Reading a minibinder's interface with a Flavobacteriaceae lipocalin

The surface covered by the binder is a stretch of beta strands, rich in aromatic side chains and bordered by loops carrying both charged and nonpolar residues. It belongs to a lipocalin family protein from Flavobacteriaceae, and the binder is an 80-residue miniprotein. Every structure and effect described here is a prediction, and none comes from a binding measurement.

Target sequence: MKYYRIILLSFIVIFSSCSNKTENEESNSNLIGNWRFVSETYDGEVLESSECEGEQRISFKNDSTYISTWRPGIPNPPETPPCELEQFSGLFNNNEMKISFFLENDTDFTNPTQTVTILTLSESSLIYQTTRRRSFEDDESTISILTWTKIE

Starting binder: MKIINFGASERDVELAEKVAEKLYEELYGKSDTARIKLVVTKDAAYIYDGSGIPPSVFKVPVEELEKLANSKKLDIRPIR

Predicted complex (target, then binder):
């Protein structure tokens, strides 16, 4: 009689595996849309902006594609062509508080070119953090914080 | 890679292209430079990385190009 009660308690402990999976994946609707770049801090210092900086955009689409527009206004050379916009496209996914970016041909989402951590995501604001190795020898990293405002 | 020369020597353009290729490989582990725009003036090379979000710009003074082109690593800070 006493042994069965102890053994029962032991079995309950064995089955105490918790599922901590969060099923929050591609459904952050606030991310979808058009964003205007506002600023970047690089290791705590705000980087200078160009006269044409307000033309920088990123659009996240429902089909897991993104389109980014180059910053207009090259410090040197001249303004001819003037603040010329260049567009690039690729793939992304959003999983919880991370966004990963991929080249267009990475249809299996295996080799991200960049993964960023979302610090703020609302109807009007996107702030994310990214890190980058500064040097392979020193294992030193830089931290950039980018601020975006929604325009659509 | 799209290359625009604004008064740089042919040698400096060639060095800048090599630096841009090495930079892209360090950032992404690949040598596909289709998303790079390179602008070279008599004073500096400007390397546009269209794979970044937002795209990054790296400025390399022309006097640093040979050193960086022959370096095992590139430690270049973006200007924007």
């Amino acid at each position: 009689m006493k042994y069965y009660r102890i053994i029962l308690l032991s079995f309950i402990v064995i089955f105490s595996s918790c599922s901590n999976k969060t099923e929050n994946e591609e459904s952050n609707s606030n991310l979808i849309g058009n964003w205007r770049f506002v600023s970047e801090t690089y290791d705590g210092e705000v980087l200078e902006s160009s006269e044409c900086e307000g033309e920088q955009r990123i659009s996240f689409k429902n089909d897991s594609t993104y389109i980014s527009t180059w910053r207009p206004g090259i410090p040197n050379p001249p303004e001819t062509p003037p603040c010329e916009l260049e567009q690039f496209s690729g793939l992304f996914n959003n999983n919880e508080m991370k966004i990963s970016f991929f080249l267009e041909n990475d249809t299996d989402f295996t080799n991200p070119t960049q993964t960023v951590t979302i610090l703020t995501l609302s109807e009007s604001s996107l702030i994310y953090q990214t890190t980058r190795r500064r040097s392979f020898e020193d294992d030193e990293s830089t931290i950039s914080i980018l601020t975006w405002t929604k325009i659509e | 890679m799209k290359i625009i020369n604004f008064g740089a020597s042919e040698r400096d353009v060639e060095l800048a292209e090599k630096v841009a290729e090495k930079l892209y490989e360090e950032l992404y582990g690949k040598s596909d430079t289709a998303r790079i725009k390179l602008v070279v003036t008599k004073d500096a090379a400007y390397i546009y990385d269209g794979s970044g979000i937002p795209p990054s710009v790296f400025k390399v003074p022309v006097e640093e190009l040979e050193k960086l082109a022959n370096s095992k690593k590139l430690d270049i800070r973006p200007i924007r």

Each design makes substitutions in the working design, the best binder so far, and is compared with it. Residues belong to the binder unless marked as the target's.

Problem 1. Loop residue Lys73 rests against target Glu137. What does Lys73 to Asp do?

Solution. Predicted binding hardly changes, and the starting binder stays. Asp73 hydrogen-bonds to target Ser135, apparently an even trade.

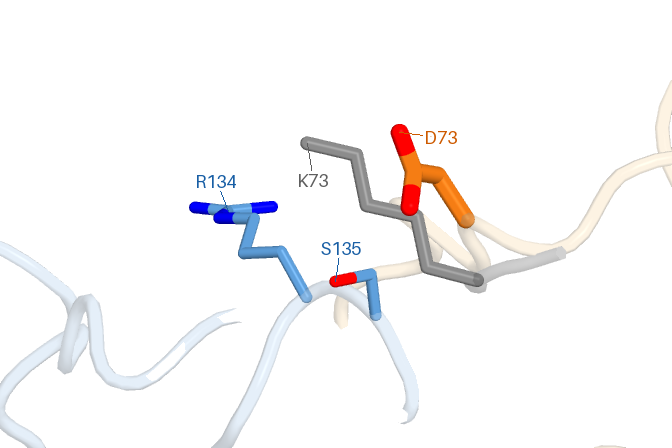
Lys73 to Asp near target Arg134 and Ser135, with the old side chain gray, the new one orange and target residues blue. Throughout, dashed lines are the polar contacts of just the one model drawn; the text follows the consensus of the predictions, so the two can differ.

Problem 2. Helix residue Tyr28 touches target Thr113, loop residue Arg77 touches target Tyr42, and terminal Arg80 forms salt bridges with target Glu40 and Glu53. What follows from Tyr28 to Thr, Arg77 to Gly and Arg80 to Met?

Solution. Binding is predicted to stay level, so none is kept. The binder shifts, bringing Thr28 to target Leu103 and Met80 to target Gly73, while Gly77 makes little contact. Gains and losses may cancel.

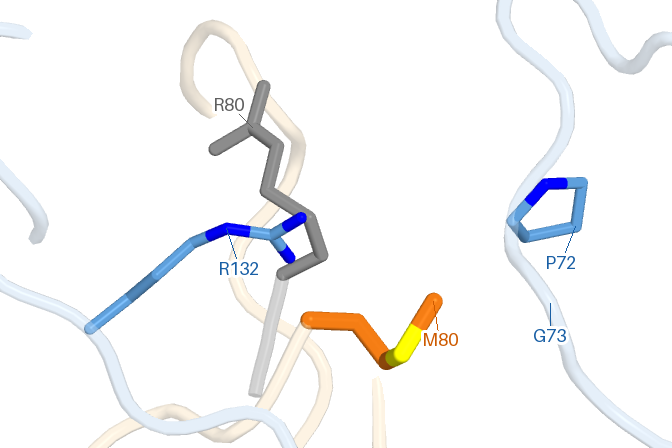
Arg80 to Met, with target Pro72, Gly73 and Arg132.

Problem 3. Loop residue Asp75 forms a salt bridge with target Arg134. How does Asp75 to Tyr fare?

Solution. The prediction is about the same, and Asp75 stays. Tyrosine lies against that arginine, so packing may stand in for charge pairing.

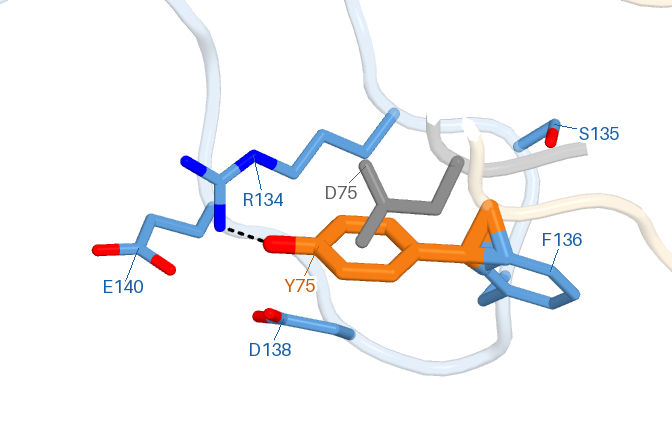
Asp75 to Tyr, with target Arg134, Ser135 and Phe136.

Problem 4. In the same loop, Leu74 grazes target Arg134 and Pro78 contacts target Tyr42. What about Leu74 to Glu with Pro78 to Asp?

Solution. The pair leaves predicted binding much as it was and is dropped. Neither acid finds a lasting partner, but the binder resettles with Pro54 on target Trp70, perhaps compensating.

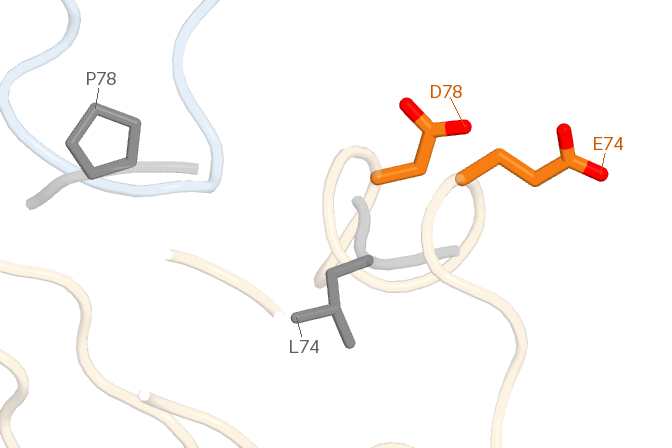
Pro78 to Asp and Leu74 to Glu, with no target residue near enough to draw.

Problem 5. Gly50, in the central loop after the third strand, only brushes target Trp70 and Phe88. What does Gly50 to Lys do?

Solution. It is predicted to improve binding and joins the working design. Lys50 lies on target Phe88 and forms a salt bridge with target Glu86. Its long hydrocarbon stem and charged tip probably suit an aromatic patch beside an acid.

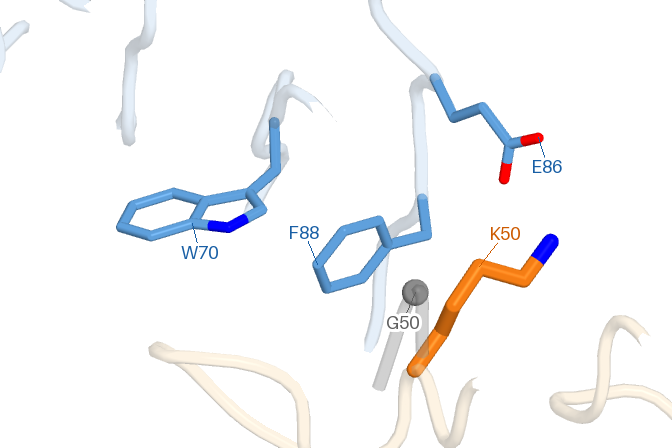
Gly50 to Lys, with target Trp70, Glu86 and Phe88.

Problem 6. Strand residue Tyr46 touches target Ile74 and Pro75, while central-loop Pro54 meets target Trp70, Thr130, Arg132 and Leu146. How do Tyr46 to Phe and Pro54 to His fare?

Solution. Together they are predicted to impair binding and are set aside. Phe46 keeps only target Pro75, and His54 keeps target Trp70 and Leu146. Neighboring Ile53 also loses aromatic contacts, so proline may help shape the loop, though neither substitution is tested alone.

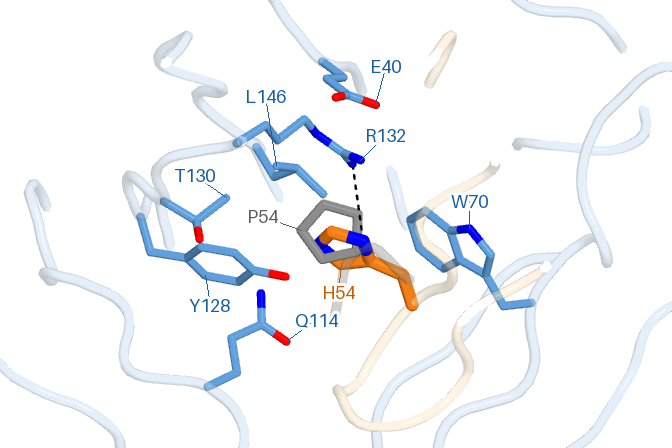
Pro54 to His, with target Trp70, Thr130, Arg132 and Leu146.

Problem 7. Helix residue Glu26 touches target Phe136. In the central loop, Ser51 contacts target Thr113, and Gly52 skims target Phe88 and Gln114. What comes of Glu26 to Gln, Ser51 to Ala and Gly52 to Ile?

Solution. Predicted binding improves, and all three are kept. Gln26 hydrogen-bonds to the target backbone at Arg134 and Phe136, Ile52 packs against target Arg132, and Ala51 makes little contact. Both hydrogen bonding and added nonpolar surface could help, but the credit cannot be divided.

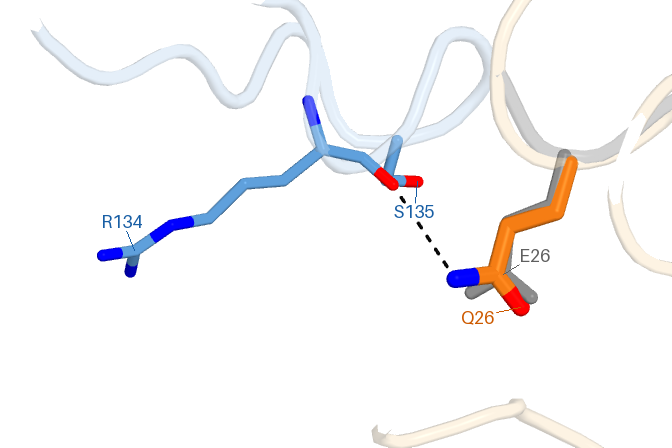
Glu26 to Gln, with target Arg134 and Ser135.

Problem 8. Loop residue Asp75 now has no lasting target partner. Does Asp75 to Asn matter?

Solution. No real change is predicted, and Asp75 remains. Asparagine finds no partner either, suggesting that the charge matters little here.

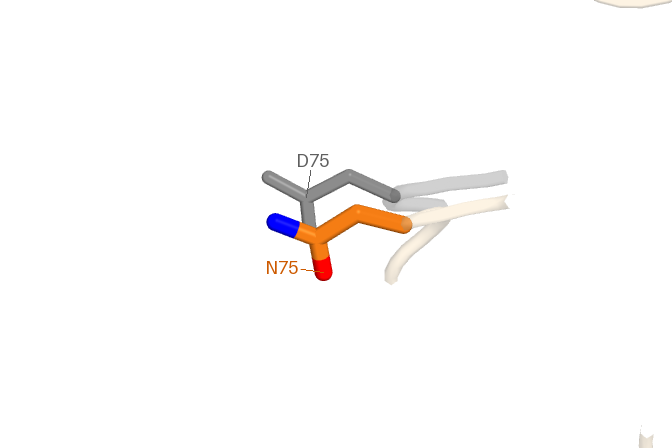
Asp75 to Asn, with no target residue near enough to draw.

Problem 9. Ser56, in the fourth strand, hydrogen-bonds to target Arg132. What does Ser56 to Gln do?

Solution. The substitution is predicted to impair binding, so serine stays. The hydrogen bond disappears, and the shifted binder loses Gln26's bonds to the target backbone. Glutamine is probably too long for this spacing.

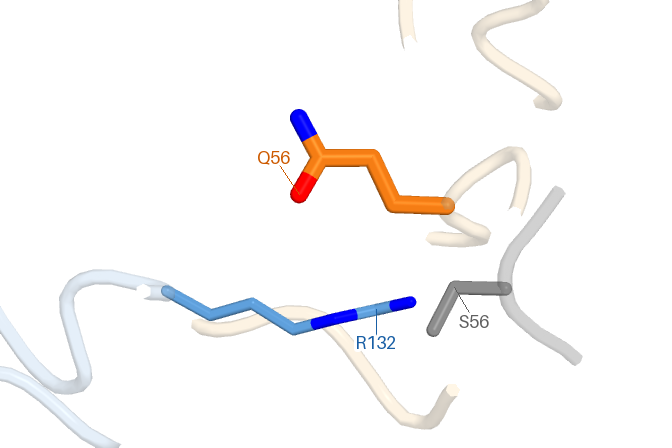
Ser56 to Gln, with target Arg132.

Problem 10. Strand residue Tyr48 lies against target Trp70 and Pro72. What about Tyr48 to Ile?

Solution. Predicted binding holds steady, and Tyr48 is retained. Isoleucine still covers target Trp70, so a nonpolar side chain may suffice without a ring.

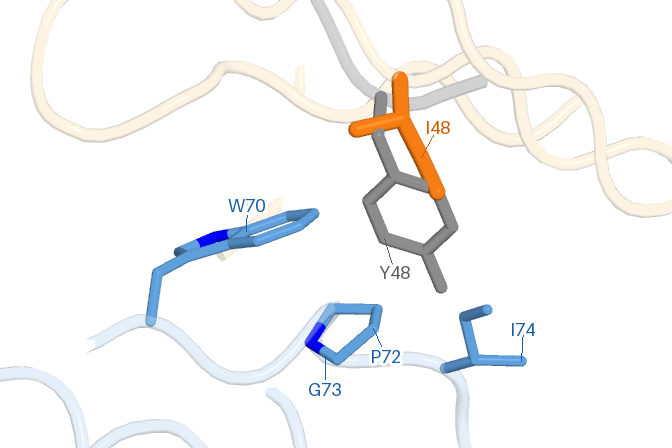
Tyr48 to Ile, with target Trp70 and Pro72.

Problem 11. Terminal Arg80 packs against target Phe37 and Leu47 and pairs with target Glu40, close to the like charge of target Arg132. How does Arg80 to Tyr fare?

Solution. Tyrosine is predicted to impair binding and is discarded. It makes only a backbone hydrogen bond to target Arg132, and the binder shifts. Since methionine was tolerated in design 2, the stiff ring may matter more than the lost charge.

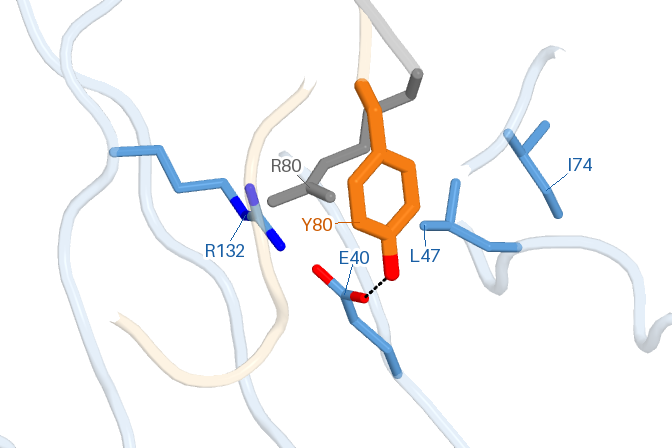
Arg80 to Tyr, with target Glu40, Leu47 and Arg132.

Problem 12. Strand residue Val39 touches target Ile74. In the central loop, Ile53 nestles among target Tyr66, Phe88 and Phe101, and Pro55 meets target Trp70 and Phe88. What follows from Val39 to Trp, Ile53 to Arg and Pro55 to Met?

Solution. The set is predicted to impair binding severely and is dropped. Trp39 reaches target Pro77, but Met55 leaves target Trp70, and Arg53 loses target Tyr66, Phe101 and the backbone bonds to target Gln114 and Tyr128. Placing a charge at an aromatic pocket is a plausible cause, though not an isolated one.

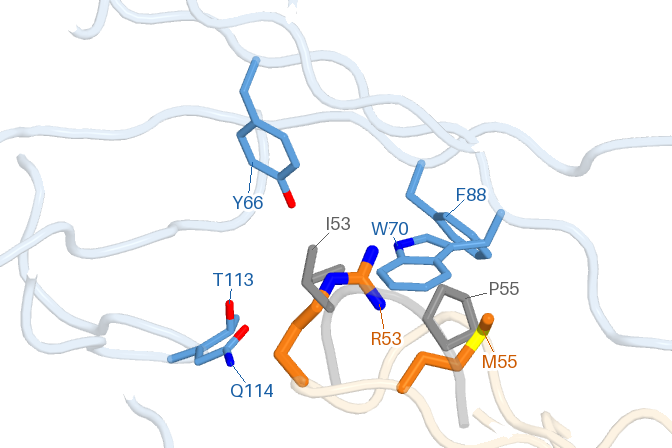
Ile53 to Arg and Pro55 to Met, with target Tyr66, Trp70 and Phe88.

Problem 13. Ile53 occupies that pocket, and terminal Arg80 pairs with target Glu40. What do Ile53 to Val and Arg80 to Met do?

Solution. They are predicted to improve binding, and both enter the working design. Val53 keeps the pocket contacts and adds target Ile58, while Met80 rests on target Leu47. A snugger fit or less repulsion from target Arg132 could be responsible.

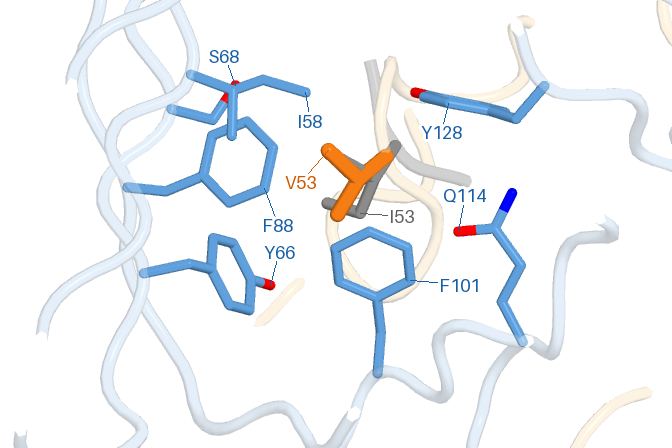
Ile53 to Val, with target Ile58, Tyr66, Phe88 and Phe101.

Problem 14. Asp49, in the third strand, has no lasting target contact. Does Asp49 to Lys matter?

Solution. Predicted binding is greatly impaired, so Asp49 stays. The binder shifts, but lysine has no partner either, leaving direct contacts unable to explain the loss. Aspartate may support the adjoining loop's shape.

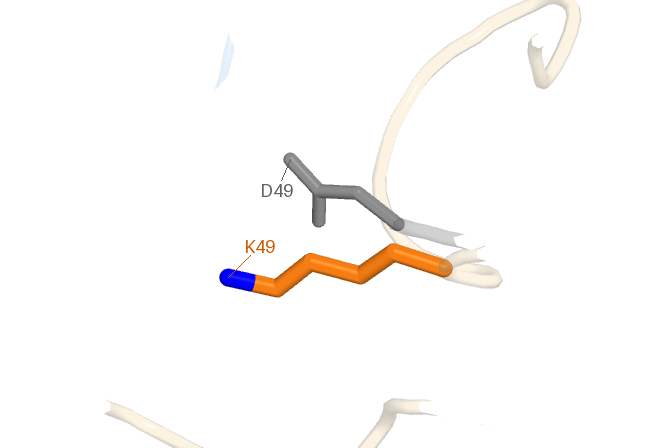
Asp49 to Lys, with no target residue near enough to draw.

Problem 15. Strand residues Val39 and Phe58 graze the target, at Ile74 and at Arg133 and Ser135 respectively, while loop residue Ile52 now contacts target Gln114. What about Val39 to Ile, Ile52 to Ala and Phe58 to Tyr?

Solution. This combination is predicted to impair binding sharply and is not kept. Ile39 and Tyr58 have no steady partners, and Ala52 only skims the surface. Lost packing may contribute, as may changes within the binder.

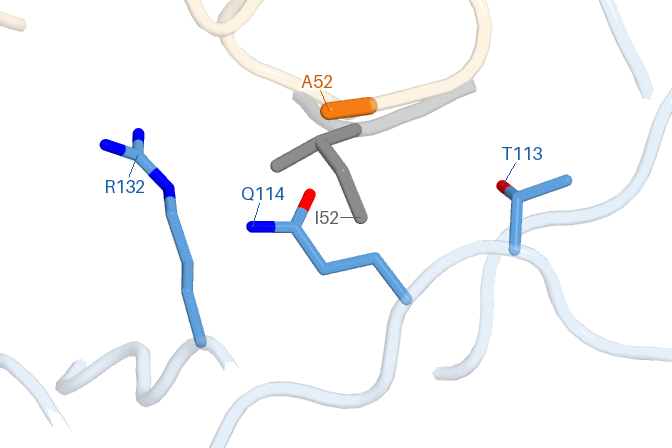
Ile52 to Ala, with target Thr113, Gln114 and Arg132.

Problem 16. Among the loops, Ile52 touches target Gln114, Asp75 now meets target Arg134 and Phe136, and Ile79 brushes target Tyr42. How do Ile52 to Val, Asp75 to Glu and Ile79 to Thr fare?

Solution. A large impairment is predicted, and the working design stands. Val52 keeps its contact, Glu75 lacks aspartate's salt bridge, and Thr79 has no partner. The helix also loses bonds to target Arg133 and Ser135. Position 75 tolerated earlier substitutions, so the culprit is uncertain.

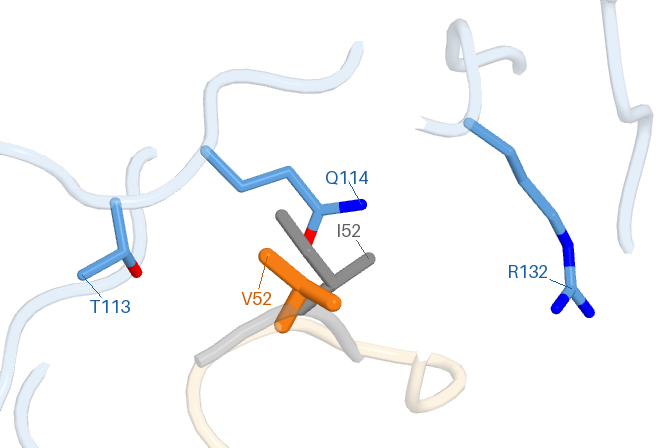
Ile52 to Val, with target Thr113, Gln114 and Arg132.

Problem 17. Helix residue Tyr24 has no steady target contact, and strand residue Val39 grazes target Ile74. What comes of Tyr24 to His with Val39 to Ala?

Solution. The pair is predicted to impair binding heavily and is dropped. Their own contacts scarcely change and explain little. The binder shifts, perhaps because its internal packing is disturbed.

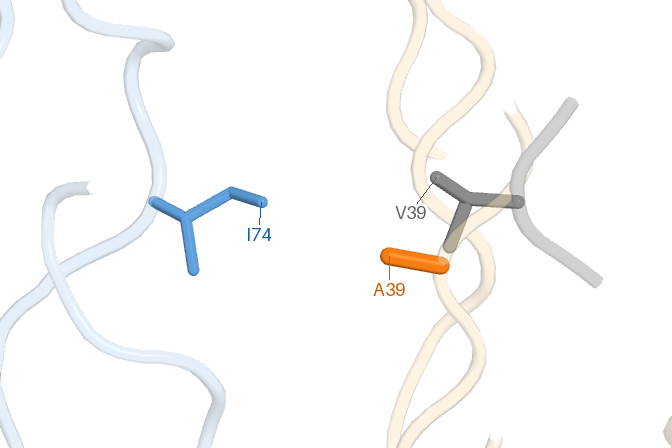
Val39 to Ala, with target Ile74.

Problem 18. Helix residue Tyr28 now only skims target Thr113 and Arg133. What does Tyr28 to His do?

Solution. Histidine is predicted to improve binding and is adopted. It merely brushes target Thr113, but Arg35 gains a hydrogen bond to target Tyr66 and Lys37 meets target Trp70. The benefit may therefore be indirect.

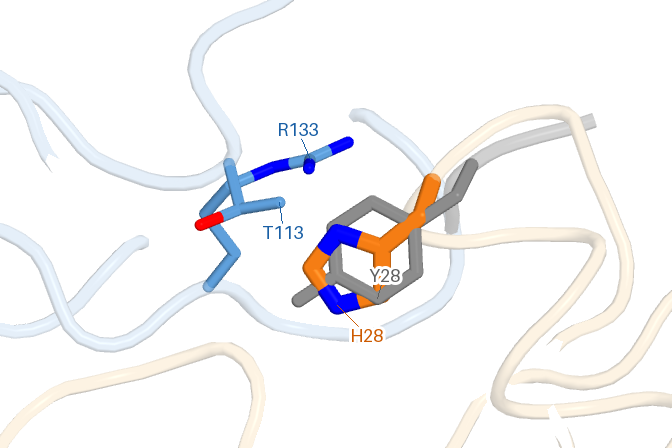
Tyr28 to His, with target Thr113 and Arg133.

Problem 19. Loop residue Arg35 hydrogen-bonds to target Tyr66 and the backbone of target Ser89, packs against target Leu103 and pairs with target Glu104. What about Arg35 to Ala?

Solution. Predicted binding is severely impaired, so arginine stays. Alanine keeps only a slight touch on target Leu103, and Lys2 loses its salt bridge with target Glu86. Arginine's reach and charged, hydrogen-bonding tip probably anchor this edge.

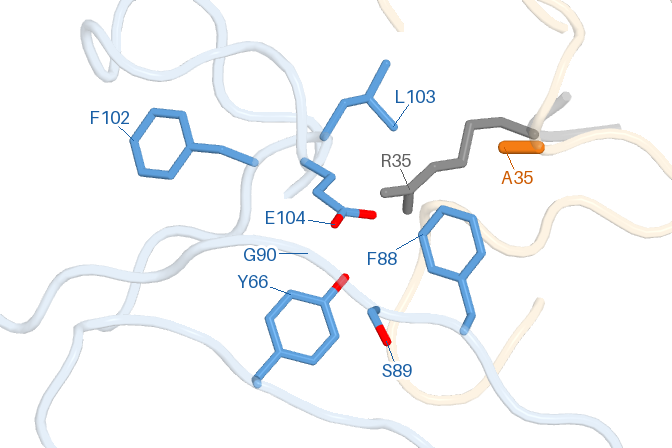
Arg35 to Ala, with target Tyr66, Ser89, Leu103 and Glu104.

The best binder is design 18, which carries Gln26, His28, Lys50, Ala51, Ile52, Val53 and Met80. Its interface is confidently modelled, and it is predicted to bind far better than the starting binder.

Final binder: MKIINFGASERDVELAEKVAEKLYEQLHGKSDTARIKLVVTKDAAYIYDKAIVPPSVFKVPVEELEKLANSKKLDIRPIM

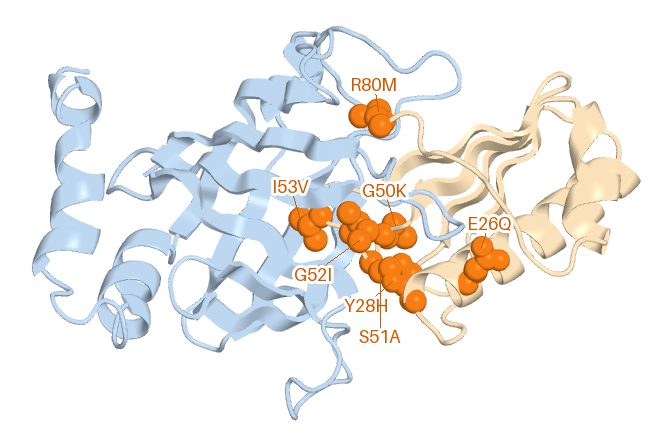
The final complex, with the target pale blue, the binder pale orange and side chains that differ from the start as orange spheres.

The predictions favor a compact, nonpolar central loop: Val53 among target Ile58, Tyr66, Phe88 and Phe101, Pro54 against target Leu146 and Trp148, and Pro55 and the long stem of Lys50 over target Trp70 and Phe88. Around it they favor Arg35 reaching target Tyr66 and Glu104, lysines near target Glu86, a short Ser56 bonded to target Arg132, and Gln26 along the target backbone near Ser135. Positions 48, 73 and 75 appear more forgiving.

The predictions argue against shortening Arg35, lengthening Ser56, putting tyrosine at position 80 or reversing the charge of Asp49. With less certainty, because the substitutions came in groups, they also discourage arginine at position 53, replacing the central prolines, shrinking Ile52 and altering Val39.